# Shaping a nanobody against a Saprospira pyrophosphohydrolase

Our target is pyrimidine (deoxy)nucleoside triphosphate pyrophosphohydrolase from Saprospira.

Target sequence: MKIITVVAAIWQRADGRFFLAQRATGQSFAGQWEFPGGKLEAQETEPQALAREMEEEFGVQAQIGPFFMESLHPYKPQKTIRLRAYWIKSVQGVPQALEHAQLAWVLPQELLNYSLSQADIPIAKALLEQLD

Starting nanobody, numbered sequentially along the chain: QVQLVESGGGLVQAGGSLRLSCAASGAISSFALLTWFRQAPGKEREFVAAVDTEIDSTTYLPSVKGRFTISRDNAKNTVYLQMSSLKPEDTAVYYCGGLLRNPGDPDKFNDYWGQGTQVTVSS

Here is the predicted structure of the unmutated complex.
Amino acid sequence: MKIITVVAAIWQRADGRFFLAQRATGQSFAGQWEFPGGKLEAQETEPQALAREMEEEFGVQAQIGPFFMESLHPYKPQKTIRLRAYWIKSVQGVPQALEHAQLAWVLPQELLNYSLSQADIPIAKALLEQLD
Amino acid sequence: QVQLVESGGGLVQAGGSLRLSCAASGAISSFALLTWFRQAPGKEREFVAAVDTEIDSTTYLPSVKGRFTISRDNAKNTVYLQMSSLKPEDTAVYYCGGLLRNPGDPDKFNDYWGQGTQVTVSS
Repeated sequence: MKIITVVAAIWQRADGRFFLAQRATGQSFAGQWEFPGGKLEAQETEPQALAREMEEEFGVQAQIGPFFMESLHPYKPQKTIRLRAYWIKSVQGVPQALEHAQLAWVLPQELLNYSLSQADIPIAKALLEQLD
Repeated sequence: QVQLVESGGGLVQAGGSLRLSCAASGAISSFALLTWFRQAPGKEREFVAAVDTEIDSTTYLPSVKGRFTISRDNAKNTVYLQMSSLKPEDTAVYYCGGLLRNPGDPDKFNDYWGQGTQVTVSS
């Protein structure tokens, strides 16, 4: 089993809404919504990878906060995504959809109304449970 | 070390039900991920179902979602795949698998596989 580590951003705005991005057409899982991020490159730490992805995908400079949770999601023969989600501490700039079809700021109780990728559903559920 | 042994396969008519079992020689509660895969003749091995044991989250192949249920019994060290509304397309050898975190490096995993059990769904 090959493990592919992917980092994901949990970015919450001051009004409590979470940042989601919709995967573009012509990509794997097109049209699914996600907590955005990407794979690690050689010799990156997970926070470094996530900061780079936020700049590449949205044109913003993000300060990465603490680790939130990990989930394991098998998606291909002998391949498993290891999704590692981090809080975003702060962001400079206004996000632009440089690689995604759409961006959205979503109330916590509405997260599961979006067509999330299977790997992101556990993150959304855990965030909703924290509101109790 | 850890062995995984599947059982419960067989011949069933379309629309029928079958429960597969996967017995482990060690504690299944120590696996980070427990899985079912399948392989039809001439096809690549295909993901069917998984449970992430650390967050208690289940994942399914879209074509089996709502028909198959993965579950486990930690006391019996057994993983189950309950299959219902079976279709001829479900005919395959079904494999139980698991990922165990490497004791020296929690970012690395050792994978374990059973030998498989045949499921044949007749029309």

Every structure and binding effect we discuss is computed, not measured.

## The CDR loops around target Leu72

We begin with L33W, in the nanobody's CDR1, and get a large predicted loss. The original leucine rests against target Leu72 and Pro74, while the mutant cannot be placed reliably on the target. Tryptophan is also hydrophobic, so the trouble may be how its ring fits among the present neighbours. The starting design remains our baseline, the best so far and the one we build on.

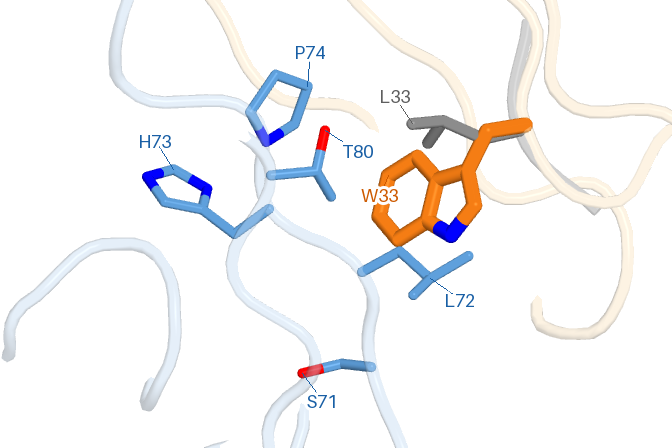
L33W is laid onto the baseline pose, with the old side chain gray, the new one orange, and target residues including Leu72, Pro74 and Thr80 blue. Here and below, any dashes link polar atoms that lie close in one sampled model; the description keeps to bonds found in a majority of the models.

In CDR2, D52G is predicted to bind far more weakly. The aspartate makes a hydrogen bond to the backbone of target Leu72. Glycine has no side chain to make that bond and may also loosen the loop, which could explain why no convincing complex forms.

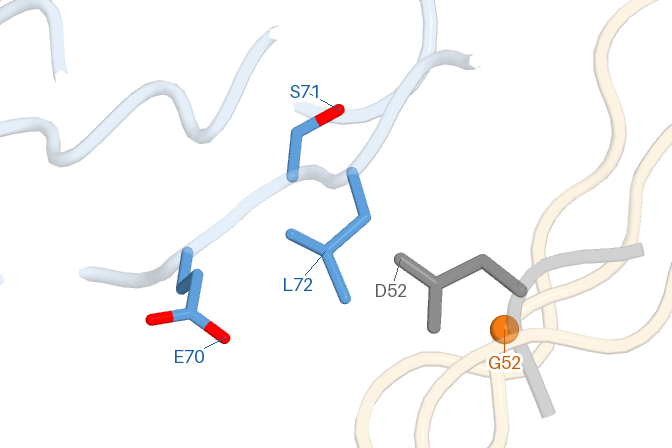
D52G is shown beside target Glu70, Ser71 and Leu72.

With I55K, in the same loop, predicted affinity falls sharply. Isoleucine lies against target Met69, Ser71 and Pro122, a largely nonpolar patch. The mutant has no dependable binding mode, plausibly because lysine's charge is costly to bury there.

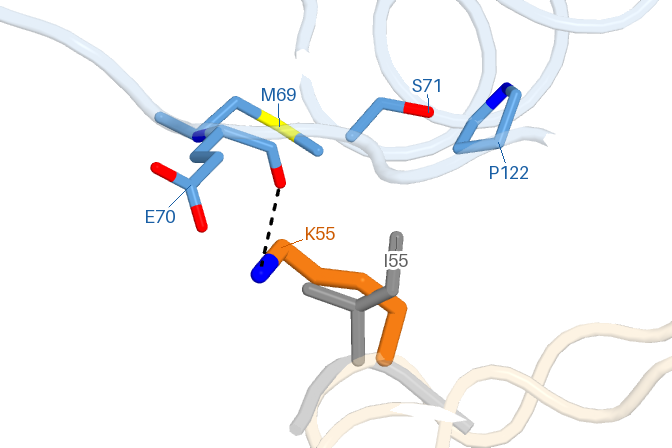
I55K appears with target Met69, Ser71 and Pro122.

Moving to CDR3, L99V brings a large predicted loss. Leucine reaches target Met1 and Ile3, whereas with valine the whole placement becomes uncertain. Both side chains are hydrophobic, so we can infer that length or shape matters too.

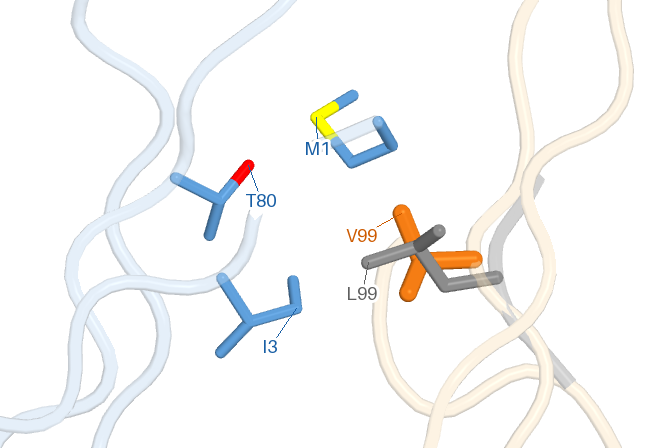
L99V is drawn near target Met1, Ile3 and Thr80.

Back in CDR1, L33R makes predicted binding much weaker. Target Leu72 and Pro74 give leucine a greasy surface but offer nothing to balance arginine's charge. That mismatch may be why this mutant finds no settled position.

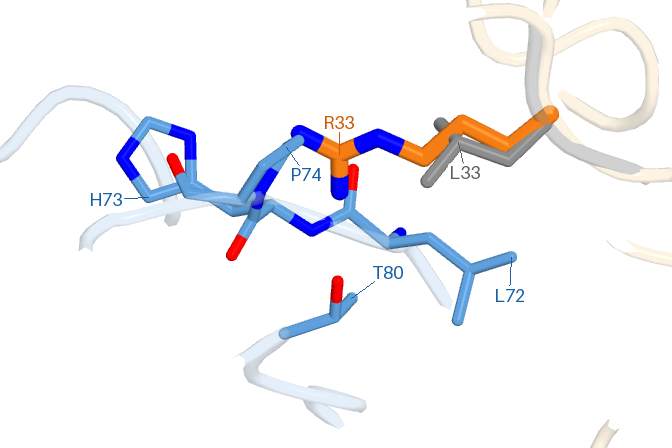
L33R is overlaid on the baseline pose beside target Leu72 and Pro74.

One residue earlier, A32W is predicted to bind much more weakly. Alanine only grazes target Leu72, but a light contact need not mean spare room. With no trustworthy complex to inspect, we can only suspect that tryptophan crowds the interface or distorts CDR1.

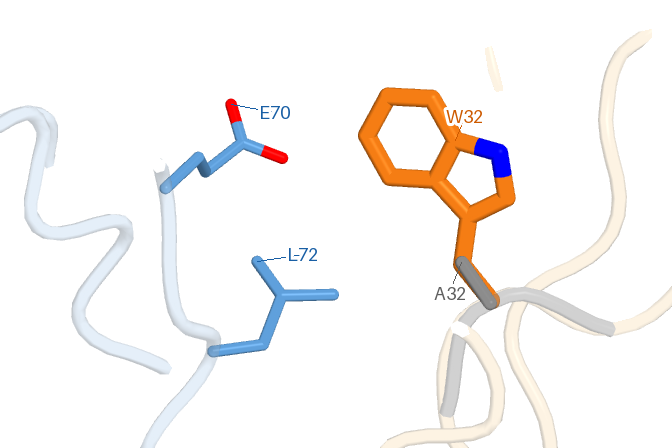
A32W is placed on the baseline pose near target Glu70 and Leu72.

For F109V, in CDR3, predicted affinity falls steeply. The phenylalanine ring spans target Ile3, Leu72 and Arg82. Valine is probably too small to bridge them, and the mutant's orientation is unresolved. We carry none of these replacements forward.

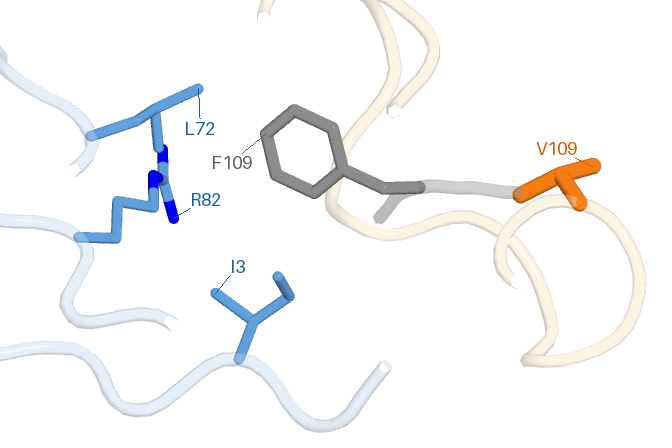
F109V is superimposed on the baseline pose with target Ile3, Leu72 and Arg82.

## Along the target strand at Glu70 and Ser71

Now take E54R, in CDR2, which leaves predicted binding about the same. The original glutamate sits close to the like charge of target Glu70, and arginine turns that into a salt bridge. Elsewhere, though, nanobody Asp111 loses its hydrogen bond to the backbone of target Met1. The effects may cancel, or the salt bridge may simply be worth little. We keep Glu54.

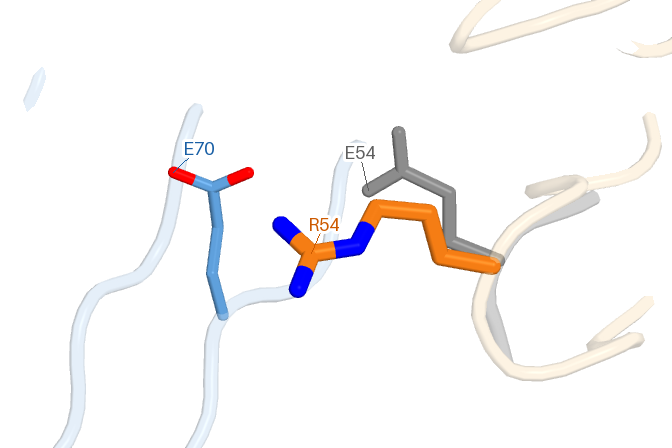
E54R is shown with target Glu70.

A32M + D52Y + D111N changes all three CDRs and gives a large predicted loss. In the baseline, Ala32 brushes target Leu72, Asp52 bonds to that residue's backbone, and Asp111 both touches target Met1 and bonds to its backbone. The mutant yields no reliable structure, and we cannot divide the blame among its replacements.

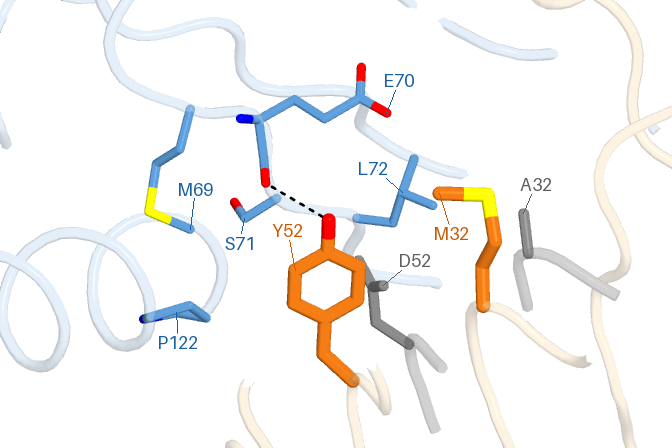
D52Y and A32M appear with target Met69 through Leu72 and Pro122.

D52Q, on its own, is predicted to bind more tightly. Glutamine keeps the hydrogen bond to the backbone of target Leu72, adds one to Ser71, and nestles against both residues. Its longer, neutral side chain seems to suit this strand, offering more surface and an amide that can donate and accept hydrogen bonds.

The surroundings shift as well. Nanobody Thr35 and Phe37 meet target Pro74, and Phe37 also reaches Lys76. Meanwhile, nanobody Ile55 leaves target Ser71 and Pro122, and nanobody Thr59 leaves target His73. This mutant becomes our baseline.

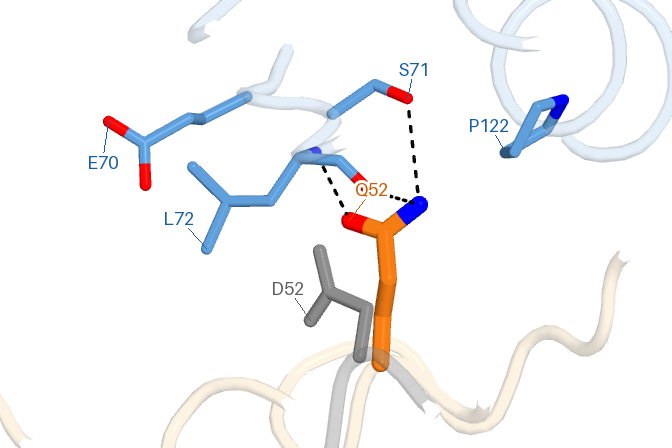
D52Q is drawn with target Glu70, Ser71, Leu72 and Pro122.

## The target's N-terminus and Arg82

When we add T35I + D107A + D111R, predicted affinity falls. In CDR1, Ile35 only skims target Pro74, where threonine sat snugly. In CDR3, Ala107 gives up a salt bridge with target Arg82, while Arg111 stays against target Met1. Nanobody Gln52 trades its bond to target Ser71 for one to the Glu70 backbone, and framework Phe37 and Phe47 lose touch with target Pro74 and His73, respectively. The missing salt bridge is a reasonable suspect, but no mutant isolates it. The baseline stands.

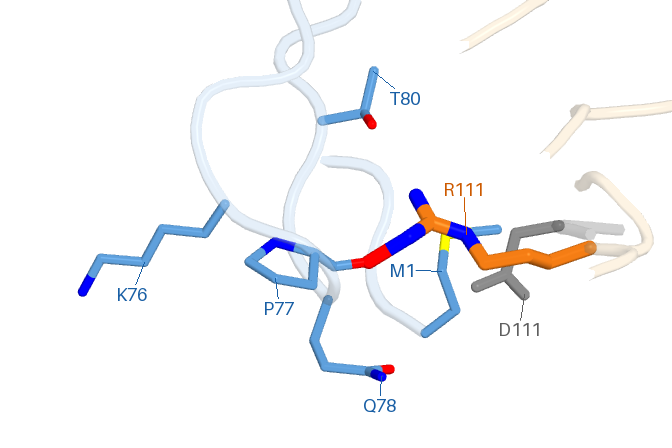
D111R is shown among target Met1, Lys76, Pro77, Gln78 and Thr80.

## CDR2 and the target helix

S57F, in CDR2, gives a predicted gain. Serine touches only target Pro122, while phenylalanine covers Ile121, Pro122 and Lys125. The ring probably benefits from the nonpolar surface of this helix, to which even lysine can contribute its carbon chain.

Nanobody Ile55 also regains target Pro122, and nanobody Gln52 and Asp111 gain bonds to the backbones of target Glu70 and Met1, respectively. Although some packing around target His73 and Pro74 is lost, our baseline now carries D52Q + S57F.

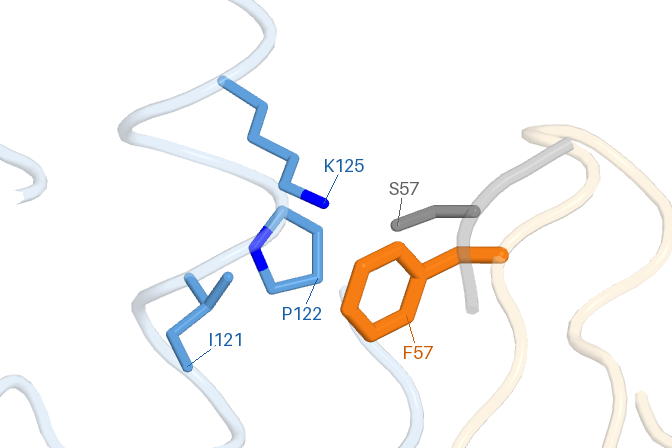
S57F appears beside target Ile121, Pro122 and Lys125.

Predicted binding is far weaker for Q52G + F57S + R101Y. These replacements remove the glutamine that bonds to the target strand, the ring that covers the helix, and the CDR3 arginine that pairs with target Glu70. No credible complex emerges. Glycine at 52 is already damaging by itself, so we learn little about tyrosine at 101, and we keep the baseline.

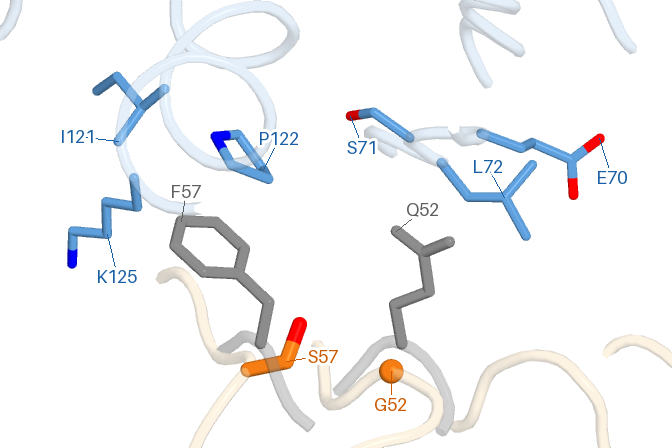
F57S and Q52G are laid onto the baseline pose near target Ser71, Leu72, Ile121, Pro122 and Lys125.

## The surface around target Pro74 and Met1

We return to L33W, now alongside Gln52 and Phe57, and see a large predicted loss. Leucine still lies on target Leu72 and Pro74 in the baseline, and the mutant again lacks a clear placement. The CDR2 replacements are evidently not enough to accommodate tryptophan, so we set this mutant aside.

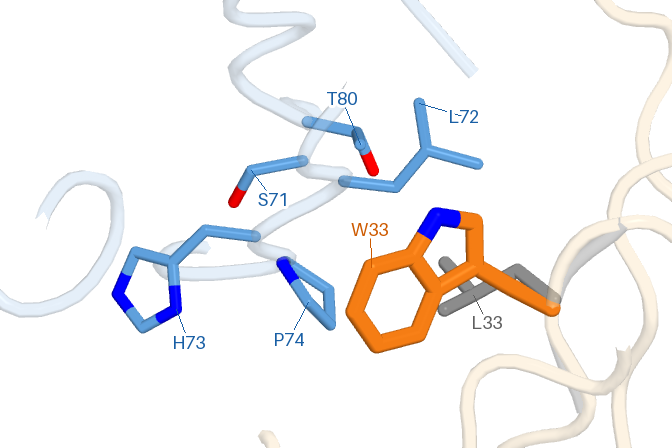
L33W is overlaid on the baseline pose with target Ser71 through Pro74 and Thr80.

With L33W + A50V + D111S, predicted affinity rises. Trp33 keeps leucine's contacts with target Leu72 and Pro74, extends to Met1, and hydrogen-bonds to Thr80. Val50, in CDR2, sits on target Pro74 as alanine does. Ser111 still touches target Met1 but loses the backbone bond.

Nearby, nanobody Thr35 and Phe37 recover target Pro74, and Phe37 adds target Tyr75. Nanobody Gln52 loses its bond to target Glu70, and nanobody Leu99 parts from target Thr80.

Notice how much tryptophan's fate depends on its company. Perhaps valine adjusts the packing beside the ring, or serine lets the target's N-terminus shift. The contacts do not tell us which, and all three replacements enter the baseline together.

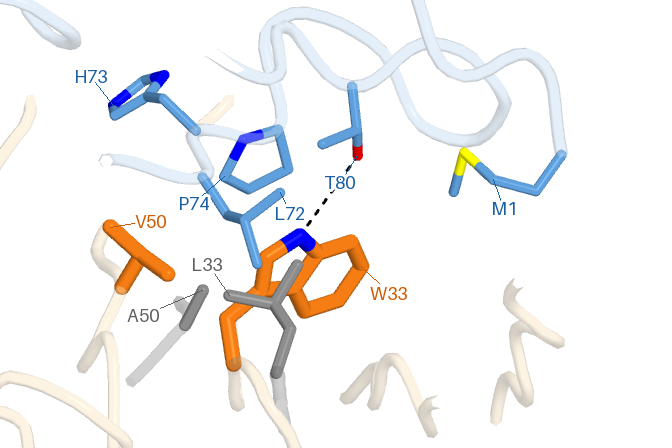
L33W and A50V are shown with target Met1, Leu72, Pro74 and Thr80.

L99N, in CDR3, is predicted to bind far more weakly than this baseline. Leucine lies against target Met1 and Ile3, and with asparagine the complex is poorly defined. Asparagine is polar and valine is short, so both results suggest a need for hydrophobic reach. Leu99 stays.

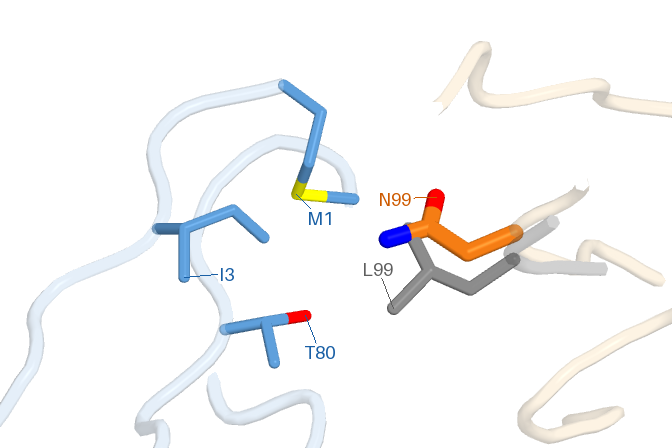
L99N is placed on the baseline pose beside target Met1, Ile3 and Thr80.

## The whole interface

Our best design carries L33W + A50V + D52Q + S57F + D111S. It has a confidently modelled interface and is predicted to bind far more tightly than the start.

Its sequence is: QVQLVESGGGLVQAGGSLRLSCAASGAISSFAWLTWFRQAPGKEREFVAVVQTEIDFTTYLPSVKGRFTISRDNAKNTVYLQMSSLKPEDTAVYYCGGLLRNPGDPDKFNSYWGQGTQVTVSS

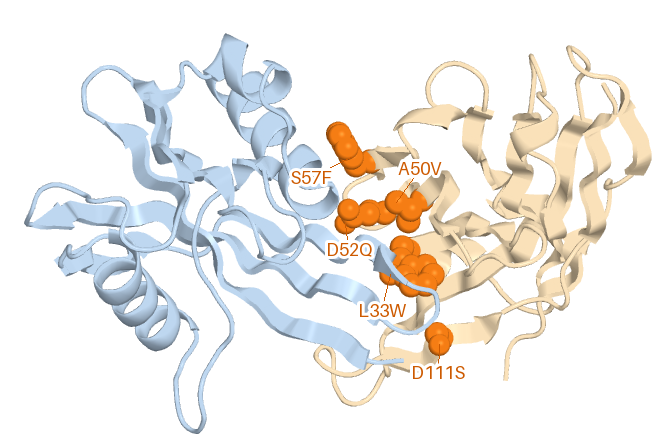
The final complex shows the target in pale blue and the nanobody in pale orange, with side chains that differ from the start as orange spheres.

So what does this target want from a binder? The predictions favor broad hydrophobic coverage: nanobody Ile55 on target Met69 and Pro122, Phe57 on the helix, Leu99 on target Met1 and Ile3, and Phe109 across target Ile3, Leu72 and Arg82. At nanobody position 52, they favor a side chain that hydrogen-bonds to the target strand, with glutamine the best of those tried. Over target Pro74, they favor Trp33 when Val50 and Ser111 come with it, and otherwise leucine.

The salt bridges from nanobody Arg101 to target Glu70 and from nanobody Asp107 to target Arg82 seem worth keeping, though neither is tested alone. A further bridge from position 54 brings no predicted gain. In the nanobody, the predictions argue against positive charge at 33 or 55, a bulky ring at 32, glycine at 52, a short or polar side chain at 99, and a small one at 109.